Target: the OmpR/PhoB-type domain-containing protein from Moritella, with sequence MQLGNDTLERKSLLEEFVVEIDGKIISSKTKVVLDAETGLMLTIISRPQRNIINVLYNNAGIIFSKKDIKEIGWPGRVVSNSSVVVAISEIRSVIGNNRIITISGEGYLFNSLL

Starting antibody Fv, numbered sequentially along each chain: VH: QVQLQESGPGLVKPSETLSLTCTVSGFSLSVGAVHWVRQAPGKGLEWLGEIGSNGKTEYNTPFTSRLTISVDTSKNQFSLKLSSVTAADTAVYYCAREQDLYLDHWGQGTLVTVSS VL: EIVLTQSPDFQSVTPKEKVTITCRASQSVIKNLHWYQQKPDQSPKLLIKHASTLQSGIPSRFSGSGSGTDFTLTINSLEAEDAATYYCQQDDGWYSTFGQGTKLEIK

Structure prediction before any mutation:
């Protein structure tokens, strides 16, 4: 994501967050995804996955390239495009296929209009 | 040709600081991460931490108060400092290059003994 | 933190046998699970990356499988040079851990 020169710096990506998507609570403080109604554990996600979810959710409708996703999920590391594709697939298994939209040749966005 | 070489004193006294250097060549320090891993005699591998291309460090939780990892890009060197050492810190210390989350090249390792 | 538990800790094996080593993660690591071989007095050597991709230069008798929490390293038709300690490793880009190791010896 290239929103100005520094809007997605690593420090801003590591800030505390809690988001709720379709009754699922995702938090920076825990790897556990909770059911918002029951409080029961639904699944566990990785730190890259929760950071990617947080940034895409809070920038719904904005297209994030694979390069952008790499910097969000794995700042300061070198990961392959296939690592991005796998991470997006796992995110879809957590929050739904219809929440992360692939824009062919450009990247991914969060769909808030469900 | 990616190469990593650990160096530093082989003997460190208890309560002092263990200081090691990893000299690297054959890859850009701006595009990869370097990890430090140790292995006590007869034991398994223990991840200590890493430093990424952005200069950010991540440390294994038990070491957060004692461990400092840094980089000097002008010398192609990574450094490890572990303070307040005890006999439990006796180990072979490795530096290794990370690529796509795996460690594809390792230094030969250097033994550090903590002893009076 | 993600704990990786290998099984078995030790196995004495006969050449040409099929050998299976397992690694179980306390939490899903998806496919970010890598296998290393370490011979006595040597540095670890990468064998398998991302659960199932064979590293260049590694003999095809080595293979890996699994995803999520359960992973397997297989050596088809063990050779004497395969006597070593094997480690699994996970790395999510922020924190890494190693399994405790599996030592293979030749009978």
């Amino acid at each position: 994501m290239q929103l100005g020169n520094d809007t997605l710096e690593r420090k801003s990506l590591l800030e505390e967050f809690v988001v709720e998507i379709d009754g699922k609570i995702i938090s920076s403080k825990t790897k556990v995804v909770l059911d918002a109604e029951t409080g029961l554990m639904l699944t566990i996600i990785s730190r890259p996955q929760r950071n990617i979810i947080n940034v895409l959710y809070n920038n719904a409708g904005i297209i994030f390239s694979k390069k952008d996703i790499k910097e969000i999920g794995w700042p300061g590391r070198v990961v392959s495009n296939s690592s991005v594709v796998v991470a997006i697939s796992e995110i879809r298994s957590v929050i739904g296929n219809n929440r992360i939209i692939t824009i062919s040749g450009e990247g991914y966005l969060f769909n808030s209009l469900l | 040709q990616v190469q990593l070489q650990e160096s530093g004193p082989g003997l460190v006294k208890p309560s002092e600081t263990l200081s090691l250097t990893c000299t690297v060549s054959g890859f850009s320090l701006s595009v990869g991460a370097v990890h430090w891993v140790r292995q006590a005699p007869g034991k398994g591998l223990e991840w200590l931490g890493e430093i990424g291309s952005n200069g950010k460090t991540e440390y294994n939780t038990p070491f957060t108060s004692r461990l400092t990892i840094s980089v000097d890009t002008s010398k192609n060197q990574f450094s490890l400092k572990l303070s307040s050492v005890t006999a439990a810190d006796t180990a072979v210390y490795y530096c290794a290059r990370e690529q796509d989350l795996y460690l594809d090249h390792w230094g030969q390792g250097t033994l550090v003994t903590v002893s009076s | 933190e993600i704990v990786l538990t290998q099984s078995p800790d030790f196995q004495s094996v006969t050449p040409k046998e099929k050998v299976t080593i397992t690694c179980r993660a306390s939490q899903s690591v998806i496919k970010n699970l890598h296998w290393y071989q370490q011979k006595p007095d040597q540095s670890p050597k990468l064998l398998i990356k991302h659960a199932s991709t064979l590293q260049s230069g590694i003999p095809s008798r080595f293979s890996g499988s699994g995803s999520g929490t359960d992973f397997t390293l297989t050596i088809n038709s063990l050779e004497a040079e395969d006597a070593a300690t094997y480690y699994c490793q996970q790395d999510d880009g922020w924190y890494s851990t190693f399994g405790q190791g599996t030592k293979l010896e030749i009978k």

Every structure and binding outcome described here was predicted by computation rather than measured.

The first candidate combined VH D100->G with VL D92->E. VH D100, in CDR-H3, paired its backbone with target V78, lay against V79 and S80, and hydrogen-bonded to S80 and S83. VL D92, in CDR-L3, only grazed target R47, P48 and W74. The pair was predicted to be strongly deleterious, with no reliable binding pose, so the starting design remained the parent sequence. Glycine probably forfeited the side-chain hydrogen bonds to the two serines.

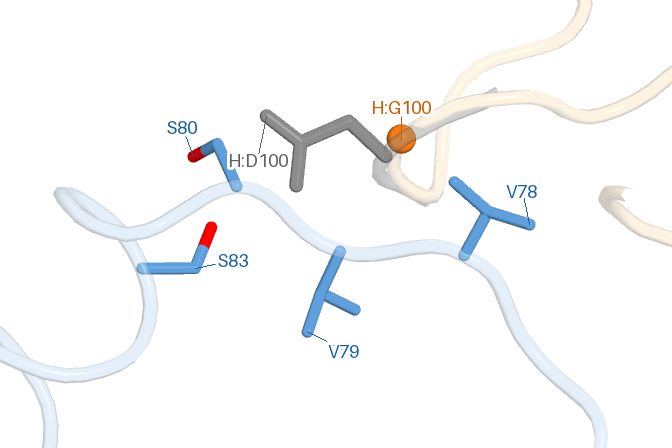
VH D100->G overlaid on the parent pose near target V78, V79, S80 and S83, with the old side chain gray, the new one orange and the target's residues blue. The close-ups each come from a single predicted structure, whose polar contacts are dashed; some don't hold up in repeat predictions, and the text doesn't count them.

Next came VL G93->Q and VL W94->Q, both in CDR-L3. The glycine's backbone hydrogen-bonded to target R77, while the tryptophan rested on target L14, R47, P48 and P75 and bonded to the G73 backbone. The prediction was severely deleterious, and the Fv could not be placed with confidence. Glycine fits tight spaces and unusual backbone angles, so replacing it may have distorted the loop, although the loss of the tryptophan could also have contributed.

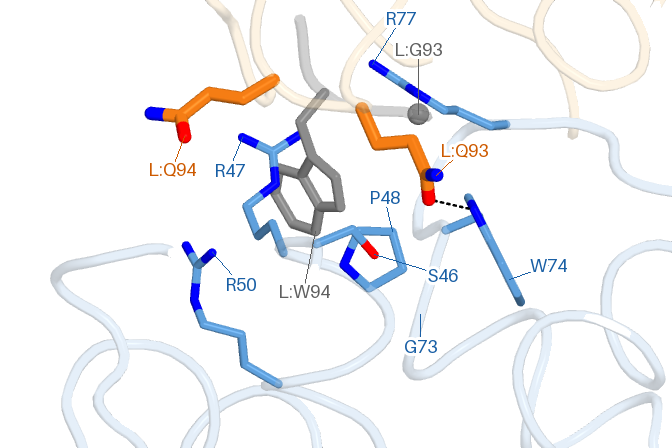
VL G93->Q and VL W94->Q beside target R47, P48, G73, W74 and R77.

VH D100->E and VL D92->S changed the aspartate bonded to target S80 and S83 and the one at the fringe of target R47. This candidate was predicted to be highly deleterious and gave no dependable pose. Glutamate keeps the charge, but its extra methylene may have pushed the carboxylate past the serines.

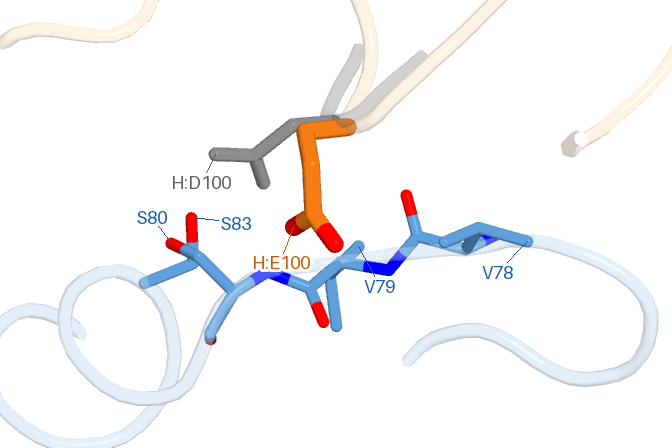
VH D100->E overlaid on the parent pose near target V78, V79, S80 and S83.

VH H35->A, at a CDR-H1 residue that brushed target R77, was paired with VL G93->R, where the backbone bonded to that same arginine. Modelling rated the pair strongly deleterious and found no convincing complex. A long, positive side chain in place of glycine could have both crowded and repelled target R77.

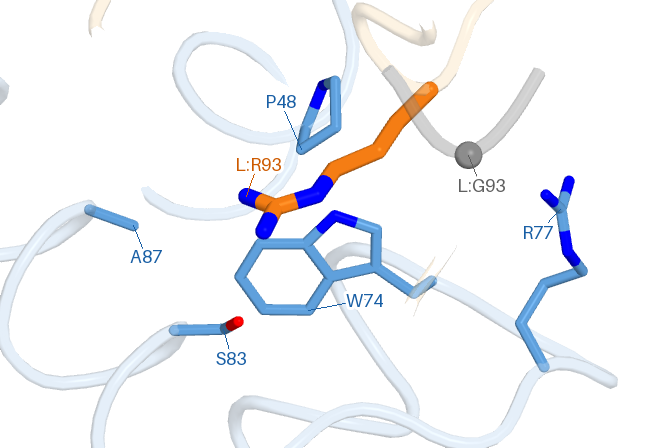
VL G93->R overlaid on the parent pose near target P48, W74 and R77.

Another candidate carried VH N54->E in CDR-H2 and VL Q27->E in CDR-L1. The asparagine had lain against target G76 and the glutamine against target I44. The result was predicted to be deleterious, and the parent sequence was kept. In a shifted pose, VL E27 formed salt bridges with target K31 and R50, and neighbouring CDR-L1 residues gained packing against target I44, S46 and Q49. However, VH E54 sat near the like-charged target D6, VL G93 and VL W94 lost their hydrogen bonds, and VL W94 left target P48. Repulsion and the displaced CDR-L3 may have outweighed the new salt bridges.

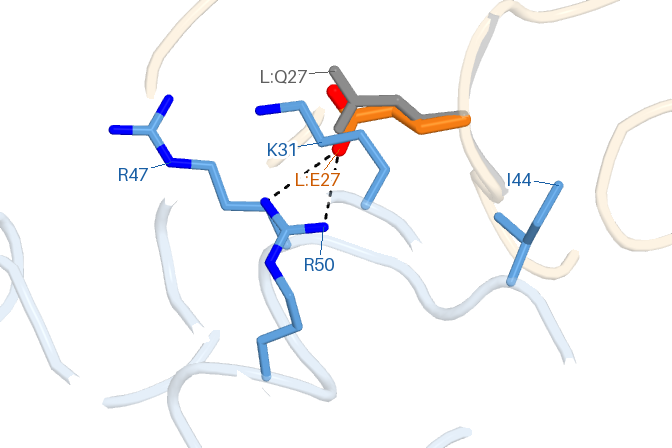
VL Q27->E near target K31, I44, R47 and R50, with the parent overlaid on the new pose.

VH D100->N altered the partner of target S80 and S83, while VL I30->P replaced a CDR-L1 residue that leaned on target E90. Together they were predicted to be severely deleterious, leaving no trustworthy pose. Asparagine has aspartate's shape without its charge and may have accepted hydrogen bonds less well, while proline could have bent CDR-L1.

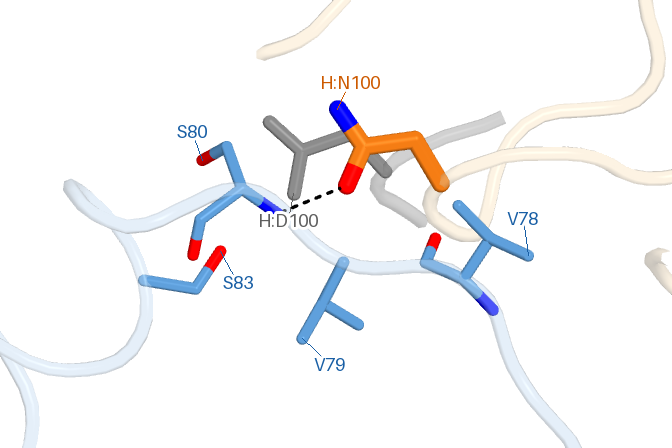
VH D100->N beside target V78, V79, S80 and S83.

VH N54->S shortened the residue against target G76, and VL H50->Q changed a CDR-L2 residue in marginal contact with target S83. The predicted effect was strongly deleterious, and no clear binding mode emerged. These modest contacts did not explain so large a loss.

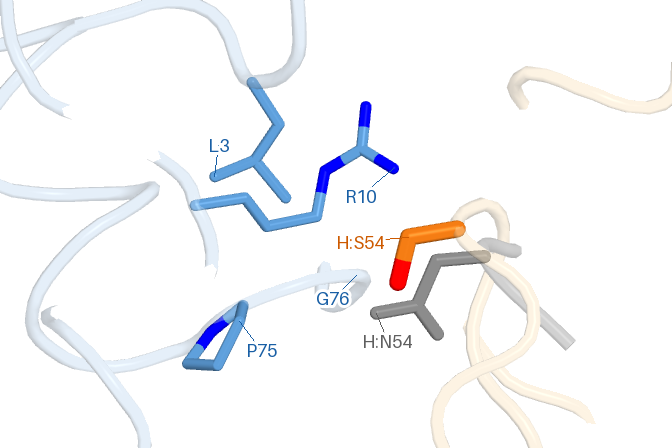
VH N54->S beside target L3, R10, P75 and G76.

VH L101->G was tried with VL W94->D. The CDR-H3 leucine had nestled against target W74 and V79, and the tryptophan had covered target L14, R47, P48 and P75. The combination was computed to be highly deleterious, without a credible pose. Stripping the leucine from its hydrophobic patch was a plausible cause, but this candidate could not separate the two substitutions.

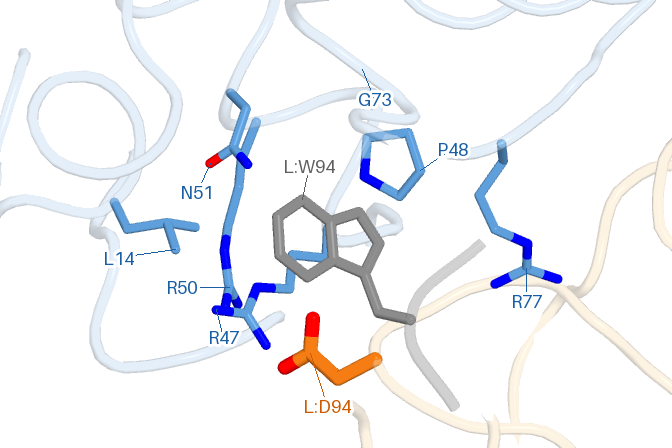
VL W94->D overlaid on the parent pose near target L14, R47, P48, G73 and R77.

VH V31->I enlarged a CDR-H1 residue that skimmed target V78, and VH D100->Y put a ring where aspartate had bonded to target S80 and S83. The pair was predicted to be strongly deleterious and could not be positioned reliably. Tyrosine was probably too bulky for this compact polar site.

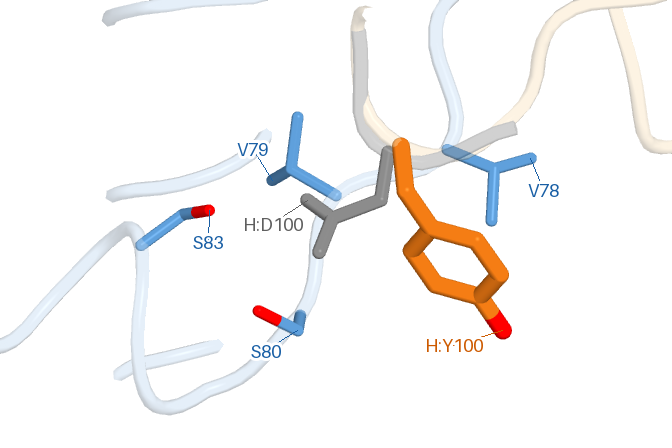
VH D100->Y overlaid on the parent pose near target V78, V79, S80 and S83.

VH S53->L and VL G93->V both changed residues that hydrogen-bonded through their backbones, the CDR-H2 serine to target G76 and the glycine to target R77. A severely deleterious prediction followed, with no settled pose. Side chains can disturb backbone contacts indirectly, and branched valine may have been unable to adopt the glycine's conformation.

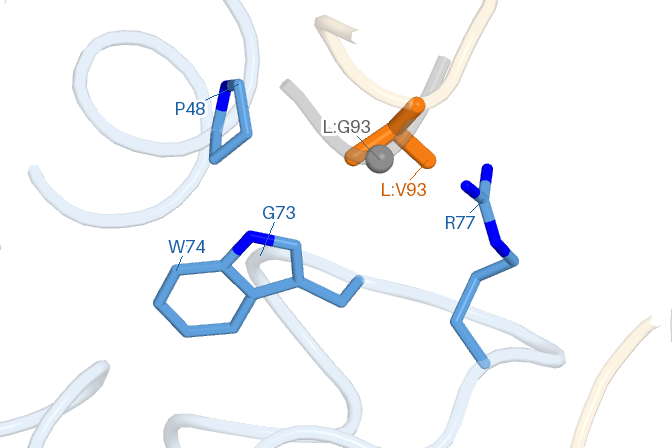
VL G93->V beside target P48, G73, W74 and R77.

VH E58->Q removed a CDR-H2 charge at the edge of target R47, and VL I30->L reshaped the side chain against target E90. Though chemically conservative, the pair was predicted to be highly deleterious and yielded no reliable complex. Weaker attraction to the arginine was possible, but the contacts offered no clear explanation.

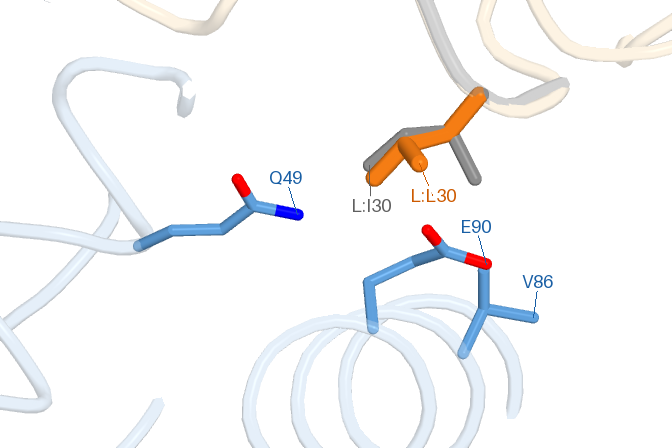
VL I30->L overlaid on the parent pose near target Q49, V86 and E90.

VH S53->F and VL G93->Q returned to the backbone partners of target G76 and R77. This candidate was predicted to be strongly deleterious, and its pose was uncertain. Every replacement of VL G93 had fared similarly, which suggested little room for a side chain there, although none was tested alone.

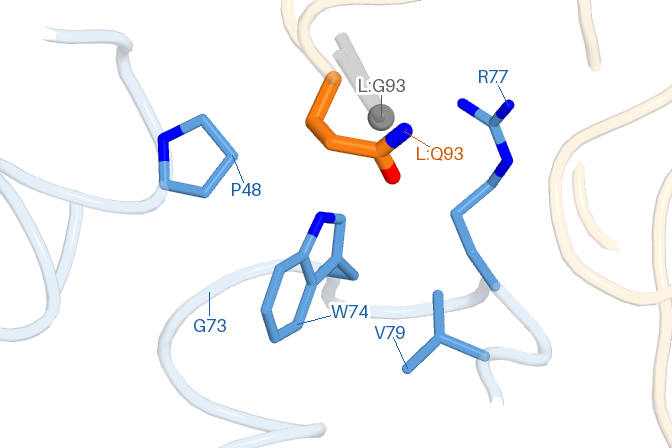
VL G93->Q overlaid on the parent pose near target P48, G73, W74, R77 and V79.

Still on the starting sequence, VH V31->D was combined with VL I30->F. The valine had scarcely reached target V78, and the isoleucine had rested on target E90. The pair was predicted to be beneficial, and this candidate became the parent sequence. VL F30 spread across target I44, I45, S46 and Q49, while VH D31 stayed peripheral and VH N54 lost its packing against target G76. The ring's broader contact was the likelier source of the gain, though the added charge may also have helped.

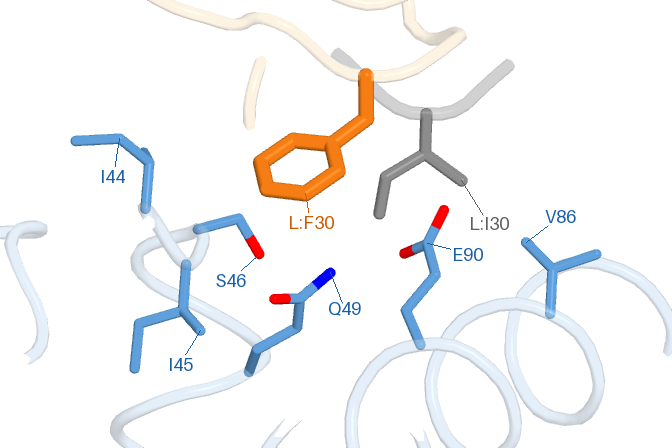
VL I30->F beside target I44, I45, S46, Q49 and E90.

VH E50->T in CDR-H2 and VL D91->Q in CDR-L3 each removed a salt bridge to target R77. The prediction was beneficial, and both substitutions passed into the parent sequence. Neither new residue made much contact with the arginine, but VH S53 gained a hydrogen bond to the target G76 backbone and VH N54 settled against that glycine again. With VH E98 also pairing with target R77, three acids may have been excessive, since clustered carboxylates repel one another and are costly to remove from water.

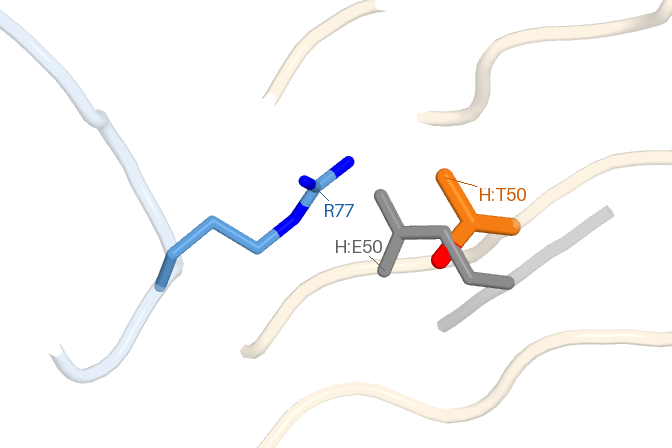
VH E50->T beside target R77.

VH S53->T was then joined with VL W94->D. The serine had made hydrogen bonds to the target G76 backbone, and the tryptophan had lain on target R47, P48 and P75 while bonding to G73. Predicted to be beneficial, this candidate became the parent sequence in turn. VH T53 kept the serine's bonds and added packing, and VL D94 formed a salt bridge with target R77. That arginine gained a hydrogen bond from VH T50 and lost the one from VL G93, while VL D92 engaged target S46 and the R47 backbone. The earlier failure of VL W94->D may therefore have reflected its pairing with VH L101->G, or the two additional acids then surrounding target R77.

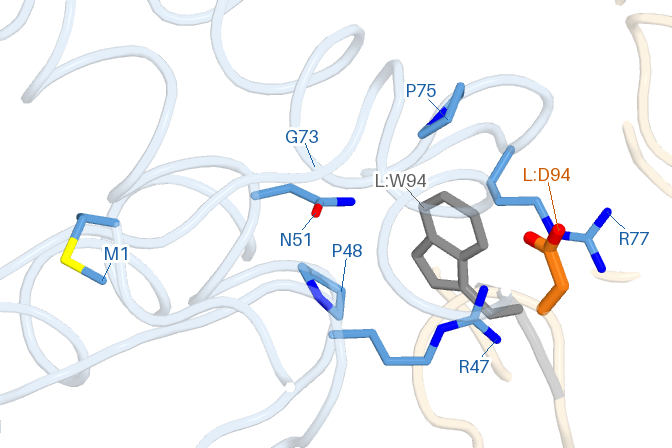
VL W94->D beside target R47, P48, G73, P75 and R77.

VH D100->H and VL D92->F exchanged two aspartates for rings. VH D100 still held target V78 through S80 and S83, and VL D92 now formed a salt bridge with target K31 besides contacting S46 and R47. The pair was predicted to be severely deleterious, with no dependable pose, and was not kept. It probably disrupted two polar networks at once.

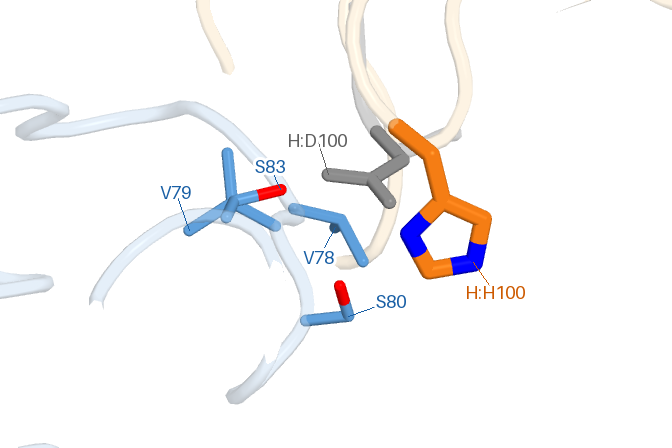
VH D100->H beside target V78, V79, S80 and S83.

The best design carried VH V31->D, E50->T and S53->T together with VL I30->F, D91->Q and W94->D. Relative to the start, this set was predicted to be strongly beneficial, and the interface was modelled with confidence.

Final sequence: VH: QVQLQESGPGLVKPSETLSLTCTVSGFSLSDGAVHWVRQAPGKGLEWLGTIGTNGKTEYNTPFTSRLTISVDTSKNQFSLKLSSVTAADTAVYYCAREQDLYLDHWGQGTLVTVSS VL: EIVLTQSPDFQSVTPKEKVTITCRASQSVFKNLHWYQQKPDQSPKLLIKHASTLQSGIPSRFSGSGSGTDFTLTINSLEAEDAATYYCQQQDGDYSTFGQGTKLEIK

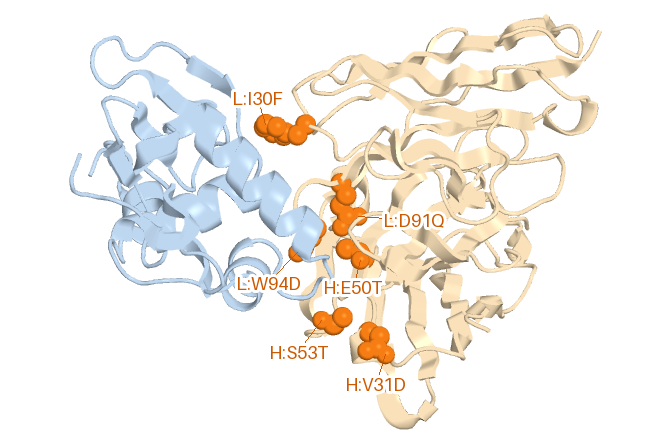
The whole final complex, with the target pale blue, the binder pale orange and the side chains that differ from the start as orange spheres.

Overall, the predictions favored a binder that gripped the target loop from W74 to S80. That meant aspartate at VH 100 for target S80 and S83, a hydrophobic leucine at VH 101 for target W74 and V79, and the small polar VH T53 and VH N54 against target G76. Around target R77 they favored acids at VH 98 and VL 94 with neutral polar residues at VH 50 and VL 91, suggesting that the placement of charge mattered more than its amount. On the neighbouring surface they favored an aromatic ring at VL 30 against target I45, Q49 and E90, and aspartate at VL 92 for target K31 and the R47 backbone. Candidates that replaced VH D100 or VL G93, removed the VH L101 side chain, or brought an acid near target D6 were disfavored. Because the substitutions always came in pairs, each of these single-position preferences remained an inference.